Shaping a minibinder against a NusB/RsmB/TIM44 domain-containing protein

The target, a NusB/RsmB/TIM44 domain-containing protein from an Alphaproteobacteria bacterium, is modeled with this sequence: MIDNIRHKSIRKKTASRIAAIQILYLHQFNDQPLFESISTYELHYKKFLLEKLDIKELDTNLLSDLLENFNKNTDAYDTIIEKNLSKDWKIGRLGKNELNILRLSIFELKFFKKFDKKTIINEYVSLFNNFCGEPDFANGFLNNVLKSE

The starting design is a minibinder of 63 residues: MRRRELERELEELLEEMTEYFSDFLEDYRSGKATEETIYIFVYEAIFMLAELERILRRLERLQ

Modelled complex:
């Protein structure tokens, strides 16, 4: 019973991070206000995501925290990203999902600081692999960011 | 990150997109599409375009 509760909670937060990535991509792809992308995603797509993930709900507080803080600190995130990219990677050549996932990881590791750092690294390595591939890059990047604290 | 592996990923994605679009077109023509399923299709298509963007940027990096 307790293990099932913990498993569902972890999946809720993962689903929130997936939704954040997808909403941010829609926001940028459609060049529309973030609030509009949130509203239409929640109305028309969120249920489908939850069905694909076989869960009943995501963590709405985490989703809100990720999205509300994303646009406020983009320059700060990008500065940290540029500092910690390996020489084979340049920020201007990152796709939207690559850039946004790295930005969200910076937010959680350096600004939000609500969850265990090893848990966040593992989450964002997995998310980067699922959306973008290159998990070794993501792991190296996130460990560099952690060391710069 | 080899070119051949990216070309395989591209081919697999194109096959997935073709199947998904064909299935939805059949639903649309047969009257099975609803406002809800149209929105889901559009979002899924957009997210598949994100995969194409990733592959394109990787291929550009190899040049």
């Amino acid at each position: 019973m307790i293990d099932n509760i913990r498993h569902k909670s972890i999946r809720k937060k993962t689903a929130s991070r997936i939704a954040a990535i997808q909403i941010l991509y829609l926001h940028q792809f459609n060049d529309q206000p973030l609030f509009e992308s949130i509203s239409t995603y929640e109305l028309h797509y969120k249920k489908f995501l939850l069905e694909k993930l076989d869960i009943k709900e995501l963590d709405t507080n985490l989703l809100s925290d990720l999205l509300e803080n994303f646009n406020k600190n983009t320059d700060a995130y990008d500065t940290i990203i540029e500092k910690n990219l390996s020489k084979d990677w340049k920020i201007g050549r990152l796709g939207k999902n690559e850039l946004n996932i790295l930005r969200l990881s910076i937010f959680e590791l350096k600004f939000f600081k609500k969850f265990d750092k090893k848990t966040i690294i593992n989450e964002y390595v997995s998310l980067f692999n699922n959306f973008c591939g290159e998990p070794d890059f993501a792991n190296g990047f996130l460990n560099n960011v952690l060391k710069s604290e | 990150m080899r070119r051949r592996e990216l070309e395989r990923e591209l081919e697999e994605l194109l096959e997935e997109m073709t199947e998904y679009f064909s299935d939805f077109l059949e639903d649309y023509r047969s009257g099975k599409a609803t406002e809800e399923t149209i929105y889901i299709f559009v979002y899924e298509a957009i997210f598949m375009l994100a995969e194409l963007e990733r592959i394109l940027r990787r291929l550009e990096r190899l040049q």

The site is largely helical. At one end lie the target's Thr40, Tyr41, His44, Tyr45, Phe48 and Lys52, and in the middle are Gln22, Tyr25, Leu26 and Phe29. The other end is richer in loops and includes Trp89, the stretch from Arg93 to Glu98, and Phe131 to Glu134. The binder lays its second helix across this surface, and every mutation below falls in that helix.

All structures and binding effects here are computed, and none has been checked by experiment. Each trial is compared with the parent, the best design up to that point.

Trial 1 changes the binder's Arg58 to Trp, and predicted binding is unchanged. The arginine lies against the target's Trp89 and Glu134, forms salt bridges with Glu98 and Glu134, and hydrogen bonds to the backbone of Cys132. Tryptophan keeps the packing but gives up the polar links. Meanwhile the binder's Arg61 takes over the pairing with Glu98, which may offset the loss. The parent stays.

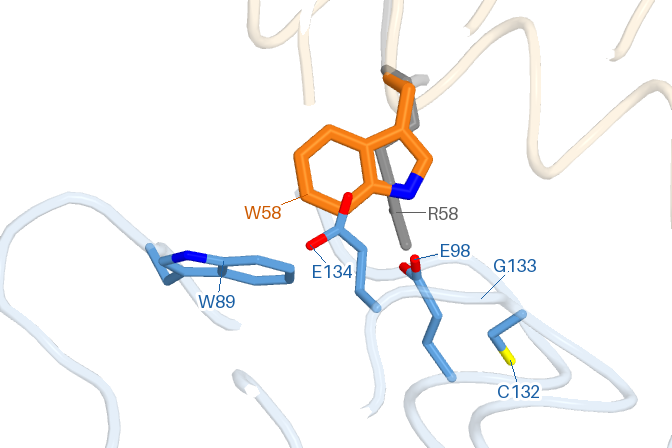
Arg58 to Trp beside the target's Trp89, Glu98, Cys132 and Glu134, with the old side chain gray, the new one orange and target residues blue. Only one of the repeated predictions is pictured each time, with dashes for its possible hydrogen bonds; the text follows the consensus of the predictions, so the two can differ.

Trial 2 combines Glu53 to Ala with Arg61 to Ile. Predicted binding is much weaker. In the parent, Glu53 forms a salt bridge with the target's Lys96, while Arg61 rests on Trp89 and hydrogen bonds to the backbone of Asp88. Neither new side chain can make such polar links, and the variant has no reliable modeled placement. Either mutation could be responsible, and both are dropped.

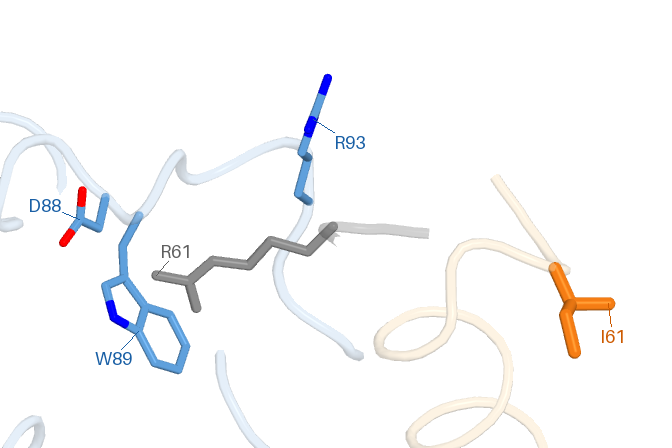
Arg61 to Ile near the target's Asp88, Trp89 and Arg93, with the variant laid onto the parent's pose.

In trial 3, Glu44 to Val is predicted to impair binding severely. The binder's glutamate lies along the target's Tyr45 and Phe48, hydrogen bonds to Tyr45 and pairs with Lys52. Valine is short, uncharged and less comfortable in a helix, so it probably cannot fill these roles. The way this variant docks is uncertain, and Glu44 stays.

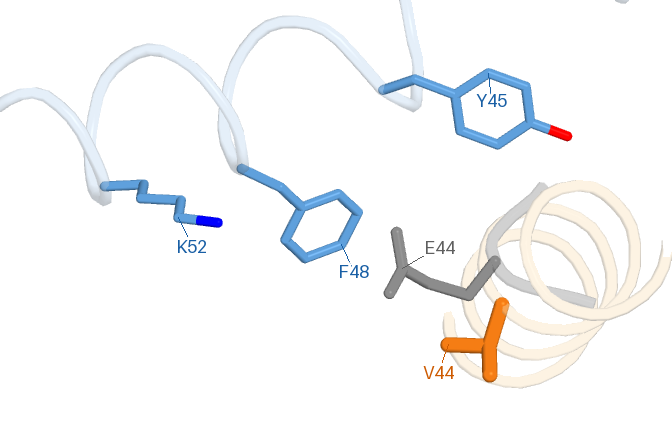
Glu44 to Val beside the target's Tyr45, Phe48 and Lys52.

Trial 4 changes Glu44 to Ser, and the variant comes out behind in the prediction. Serine only grazes the target's Tyr45 and Phe48, and the bonds to Tyr45 and Lys52 are gone. The binder's Tyr43 also loses its hydrogen bond to the backbone of Thr40. Polarity alone thus seems insufficient at position 44, where length and negative charge probably both count. Serine is dropped.

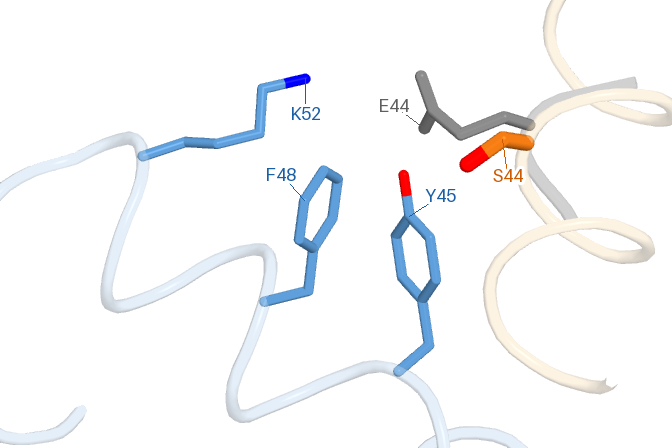
Glu44 to Ser beside the target's Tyr45, Phe48 and Lys52.

Trial 5 pairs Glu44 to Met with Arg58 to His, and predicted binding is greatly reduced. No trustworthy arrangement of the complex emerges. Methionine has length but no charge to offer the target's Lys52, and histidine is a poor substitute for arginine's salt bridges to Glu98 and Glu134. The result fits the earlier losses at position 44, though histidine may contribute. Neither is kept.

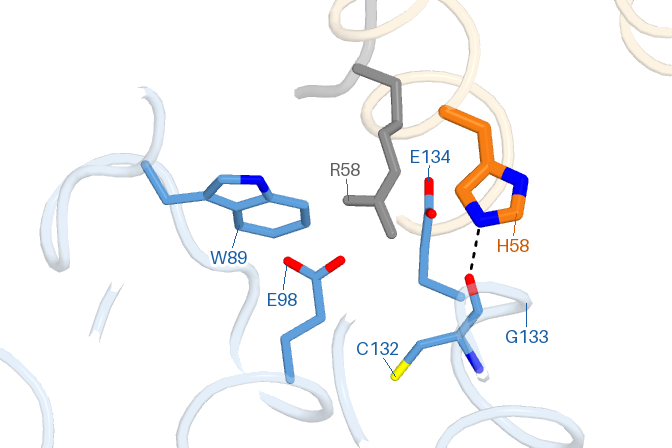
Arg58 to His near the target's Trp89, Glu98, Cys132 and Glu134.

Trial 6 changes Arg57 to Val, which is predicted to improve binding. The arginine lies against the target's Arg93, Leu94 and Gly95, whereas valine only brushes Arg93, Gly95 and Glu98. Elsewhere the binder's Glu53 gains a hydrogen bond to Tyr25, and Arg61 replaces Arg58 as the partner of Glu98. Those shifts also occur in trial 1 without benefit, so a likelier explanation is the removal of a bulky positive group near the target's Arg93 and Lys96. This variant becomes the parent.

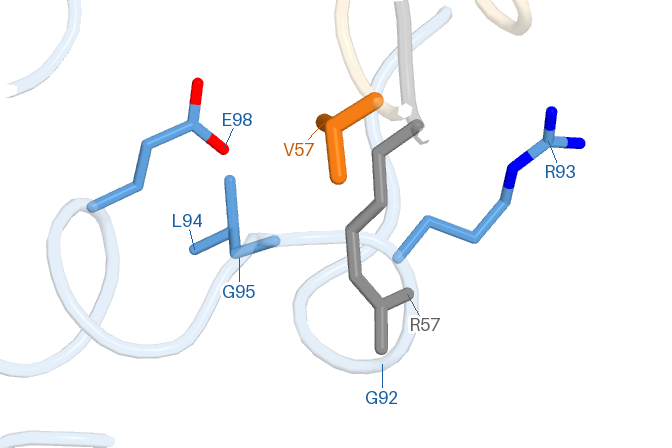
Arg57 to Val beside the target's Arg93, Leu94, Gly95 and Glu98.

With Ala50 to Met in trial 7, predicted binding is weaker. The binder's alanine sits against the target's Tyr25. Methionine keeps that contact and extends to Asn97 and Phe131, but the binder's Glu53 loses a hydrogen bond to the backbone of Lys96. More contact need not mean a better fit, and the larger side chain may crowd a spot where the helix lies close to the target. Ala50 stays.

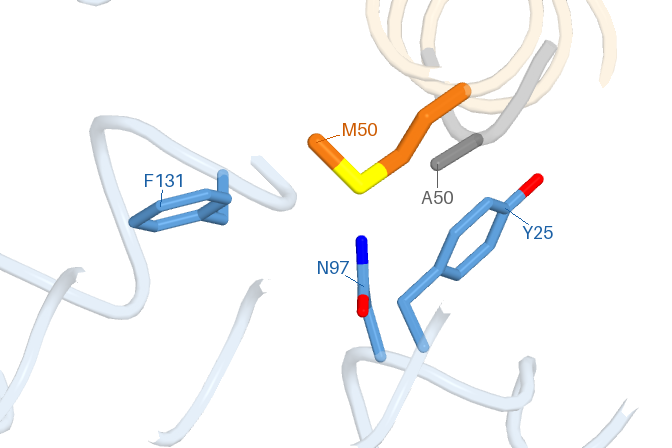
Ala50 to Met beside the target's Tyr25, Asn97 and Phe131.

Trial 8 makes Val42 to Gly together with Ala50 to Met, and comes out far behind in the prediction. Val42 has no lasting contact with the target, and glycine only skims Tyr45. Methionine now meets the target's Ile21, Gln22, Tyr25 and Phe131, while the binder's Tyr43 loses its hold on Leu26 and Thr40. Since methionine alone costs less, glycine appears to add to the damage, perhaps by loosening the helix. Both are dropped.

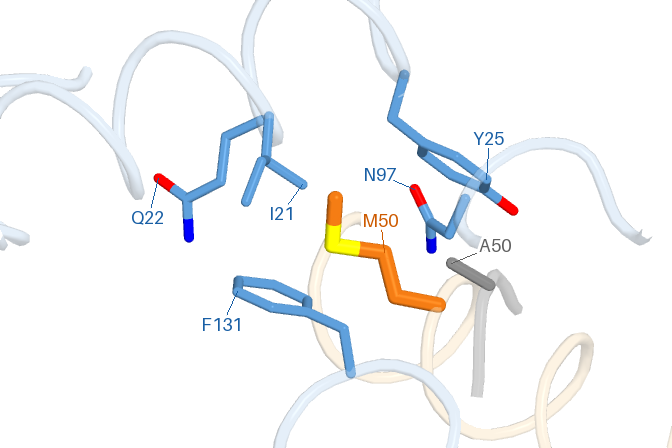
Ala50 to Met among the target's Ile21, Gln22, Tyr25, Asn97 and Phe131.

Trial 9, Glu60 to Asp, leaves predicted binding about the same. The binder's glutamate makes only glancing contact with the target's Arg93, and the shorter aspartate forms a salt bridge with it. An ion pair at the edge of an interface competes with water, which may explain why this one adds so little. The parent is retained.

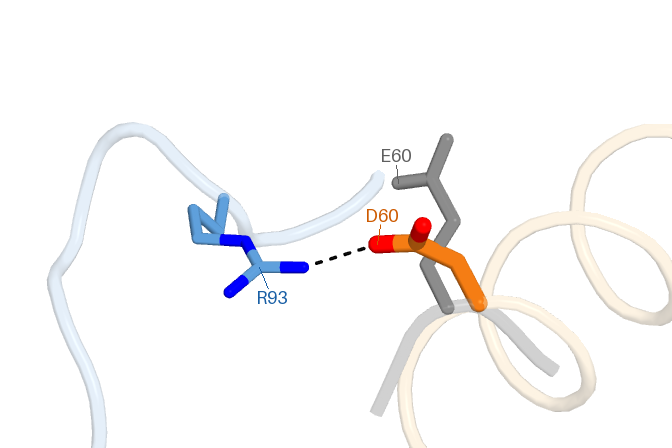
Glu60 to Asp beside the target's Arg93.

In trial 10 the binder's Leu49 changes to Tyr, and predicted binding is unchanged. Both side chains rest on the target's Phe29, so an aliphatic and an aromatic group seem equally acceptable in this parent. The binder's Arg58 regains its hydrogen bond to the backbone of Cys132, while Glu53 loses its bond to the backbone of Lys96. Leucine remains in the parent.

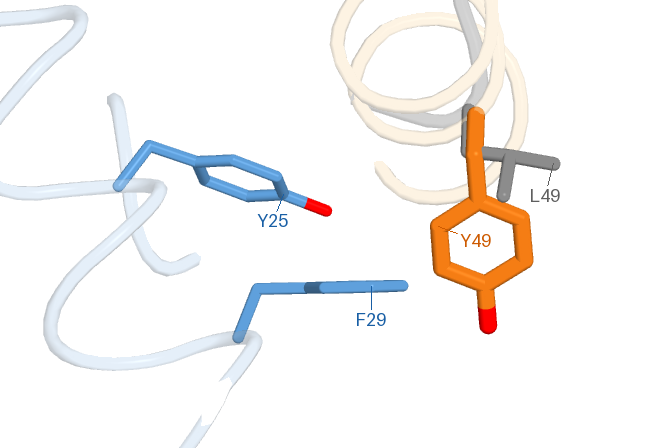
Leu49 to Tyr beside the target's Tyr25 and Phe29.

Trial 11 joins Arg58 to Gln with Glu60 to Asp. Predicted binding is stronger. Arg58's salt bridge to the target's Glu134 gives way to hydrogen bonds from glutamine to Glu98 and the backbone of Cys132. Asp60, like the glutamate before it, hardly reaches Arg93. The binder's Arg54 and Arg61 also gain hydrogen bonds to the backbones of Cys132 and Arg93, respectively. Asp60 alone makes no difference, so glutamine's compact amide is the likelier source of the gain, though it may depend on the pairing. Both mutations enter the new parent.

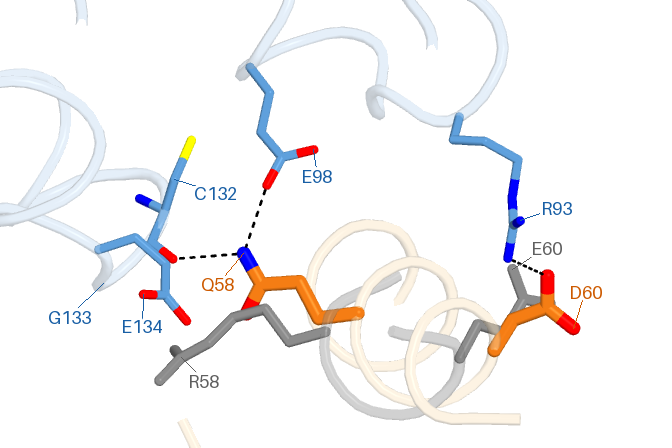
Arg58 to Gln and Glu60 to Asp near the target's Arg93, Glu98, Cys132 and Glu134.

Trial 12 introduces Arg54 to Trp and Gln58 to Lys, and predicted binding is sharply reduced. Tryptophan preserves the arginine's packing and backbone hydrogen bond at the target's Cys132, and also touches Glu98. Lysine still bonds to the Cys132 backbone but lacks glutamine's bond to Glu98, and the binder's Arg61 comes away from Arg93. These modest changes do not explain so large a drop, and the two mutations cannot be judged separately. The parent stays.

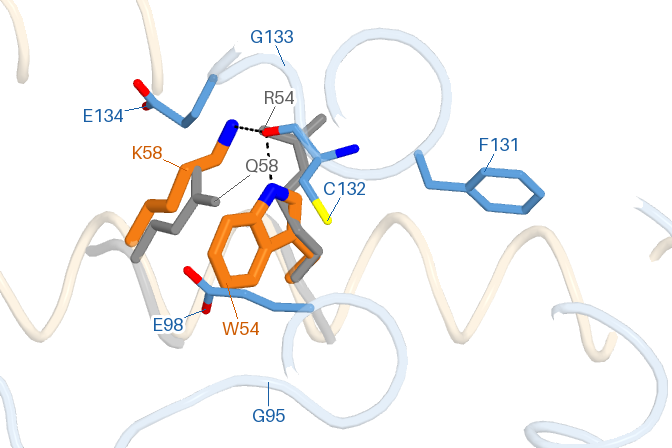
Arg54 to Trp and Gln58 to Lys near the target's Gly95, Glu98 and Phe131 to Glu134.

Trial 13 makes Leu49 to Tyr in the parent that now carries Gln58 and Asp60, and predicted binding is improved. Tyrosine again takes leucine's place against the target's Phe29. Arg2, in the binder's first helix, gains a salt bridge to Glu134, while Glu53 loses some packing against Lys96. Aromatic contact may help, but the contacts do not show why it should help only now. A mutation's effect can evidently depend on the surrounding sequence. Tyr49 is carried forward.

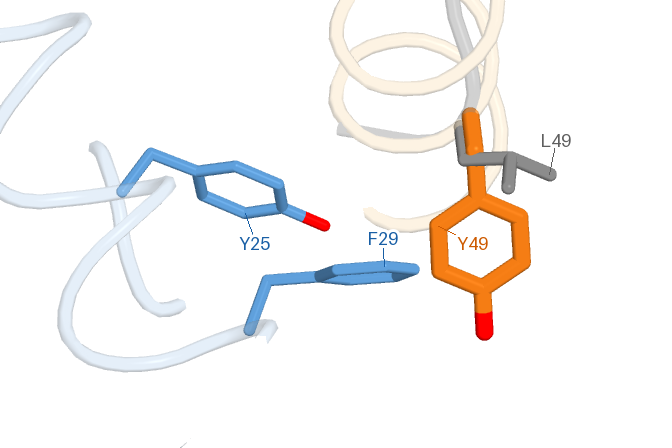
Leu49 to Tyr near the target's Tyr25 and Phe29.

In trial 14, Tyr43 to Arg falls far behind in the prediction. The binder's tyrosine nestles among the target's Leu26, Thr40, His44 and Tyr45, hydrogen bonding to both the side chain and the backbone of Thr40. Arginine lies against Tyr45 and Phe48 instead, and the neighboring Glu44 loses its contacts with Phe48 and Lys52. A flexible, charged chain probably cannot fill a space suited to a ring with a hydroxyl at its tip. Tyr43 stays.

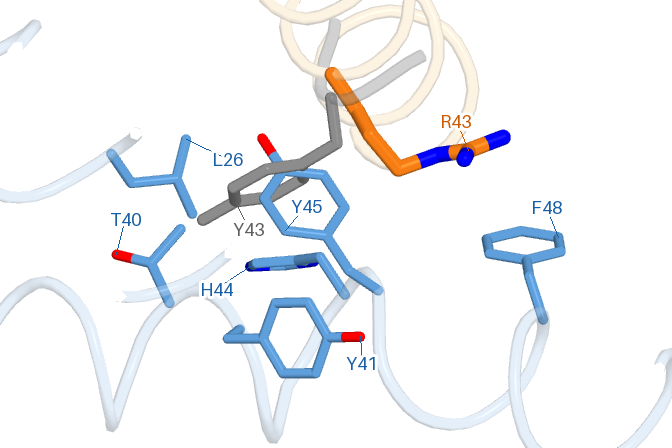
Tyr43 to Arg among the target's Leu26, Thr40, His44, Tyr45 and Phe48.

Trial 15 changes Phe47 to Ile, and predicted binding is reduced. The binder's phenylalanine spans the target's Gln22, Leu26, Tyr41 and Tyr45, of which isoleucine reaches only Tyr45. The binder's Tyr43 also loses its packing on Thr40. Both residues are hydrophobic, so the difference probably lies in the ring's size and flat shape. Isoleucine is dropped.

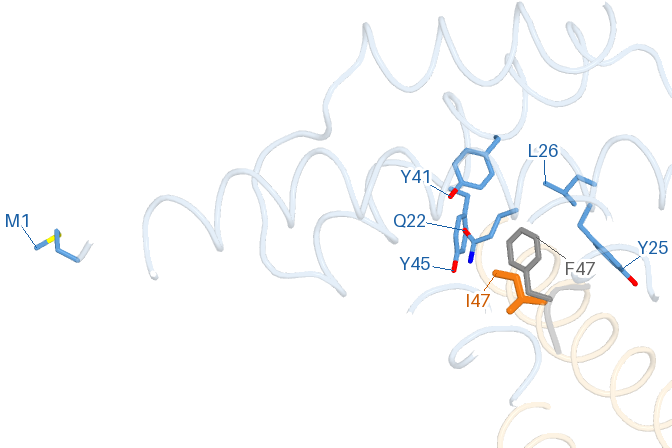
Phe47 to Ile among the target's Gln22, Leu26, Tyr41 and Tyr45.

Trial 16 combines Ile46 to Ala with Phe47 to Met, a pair predicted to impair binding heavily. Ile46 fits against the target's Tyr25, Leu26 and Phe29, whereas alanine makes only faint contact with Tyr25 and Leu26. Methionine retains Gln22 and Leu26 but misses Tyr41 and Tyr45. Farther along, the binder's Arg54 and Gln58 lose their hydrogen bonds to Cys132 and Glu98, respectively. Thinning the hydrophobic center may unsettle the whole helix, although each mutation's share is unknown. Neither is kept.

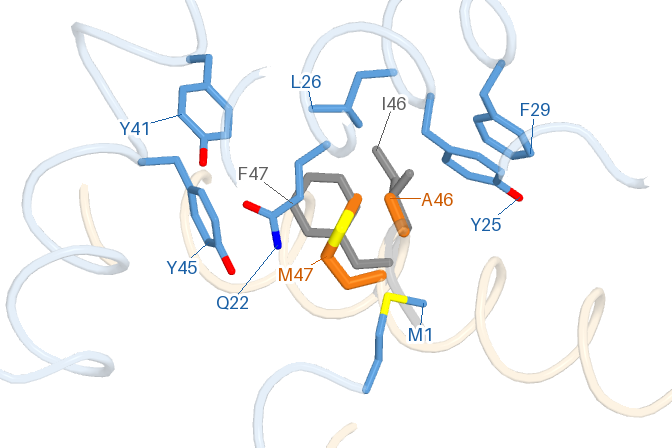
Ile46 to Ala and Phe47 to Met among the target's Gln22, Tyr25, Leu26, Phe29, Tyr41 and Tyr45.

Trial 17 changes Tyr39 to His, with no clear change in predicted binding. Either binder ring lies against the target's His44, which suggests that this peripheral contact tolerates a smaller aromatic group. The parent keeps Tyr39.

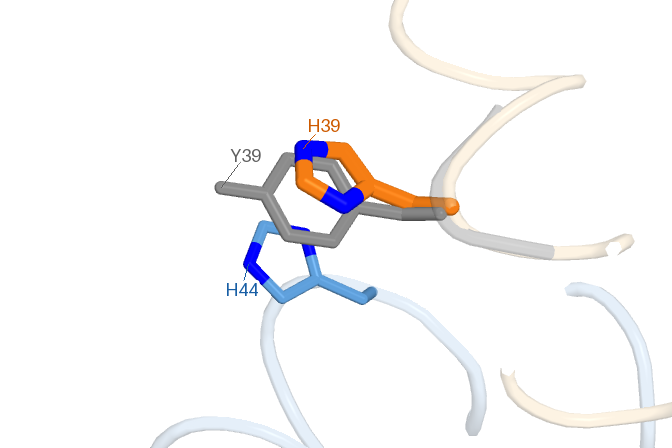
Tyr39 to His beside the target's His44.

The best design overall comes from trial 13 and carries Leu49 to Tyr, Arg57 to Val, Arg58 to Gln and Glu60 to Asp. Its predicted binding is far stronger than that of the starting design, and its interface is modeled with confidence.

Its sequence is: MRRRELERELEELLEEMTEYFSDFLEDYRSGKATEETIYIFVYEAIFMYAELERILVQLDRLQ

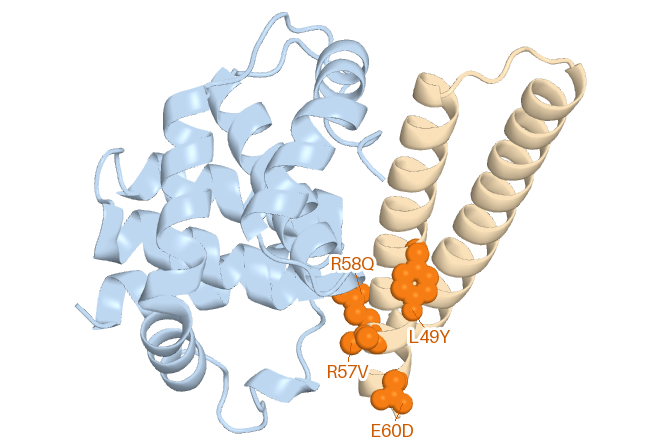
The final complex, with the target pale blue, the binder pale orange and the side chains that differ from the start shown as orange spheres.

For this target, the predictions favor a helix anchored by binder residues 43, 44 and 47. Position 43 suits a tyrosine that bonds to the target's Thr40, position 44 a glutamate reaching Tyr45 and Lys52, and position 47 a broad aromatic ring between Leu26 and Tyr45. Beside them, the best design keeps the bulk of Ile46, a small Ala50 against the target's Tyr25, and Tyr49 against Phe29, although the advantage of that tyrosine depends on context.

Toward the target's loops, the predictions favor a small, uncharged side chain at binder position 57 and, with Asp60 present, glutamine at 58 to bond with the target's Glu98 and Cys132. The binder's Glu53, Arg54 and Arg61 seem worth keeping, though each is replaced only alongside another mutation. Positions 39 and 60 accept conservative swaps. The predictions argue against removing the glutamate at 44, putting arginine at 43, shrinking the hydrophobic center, crowding position 50 and, more tentatively, placing glycine within the binding helix.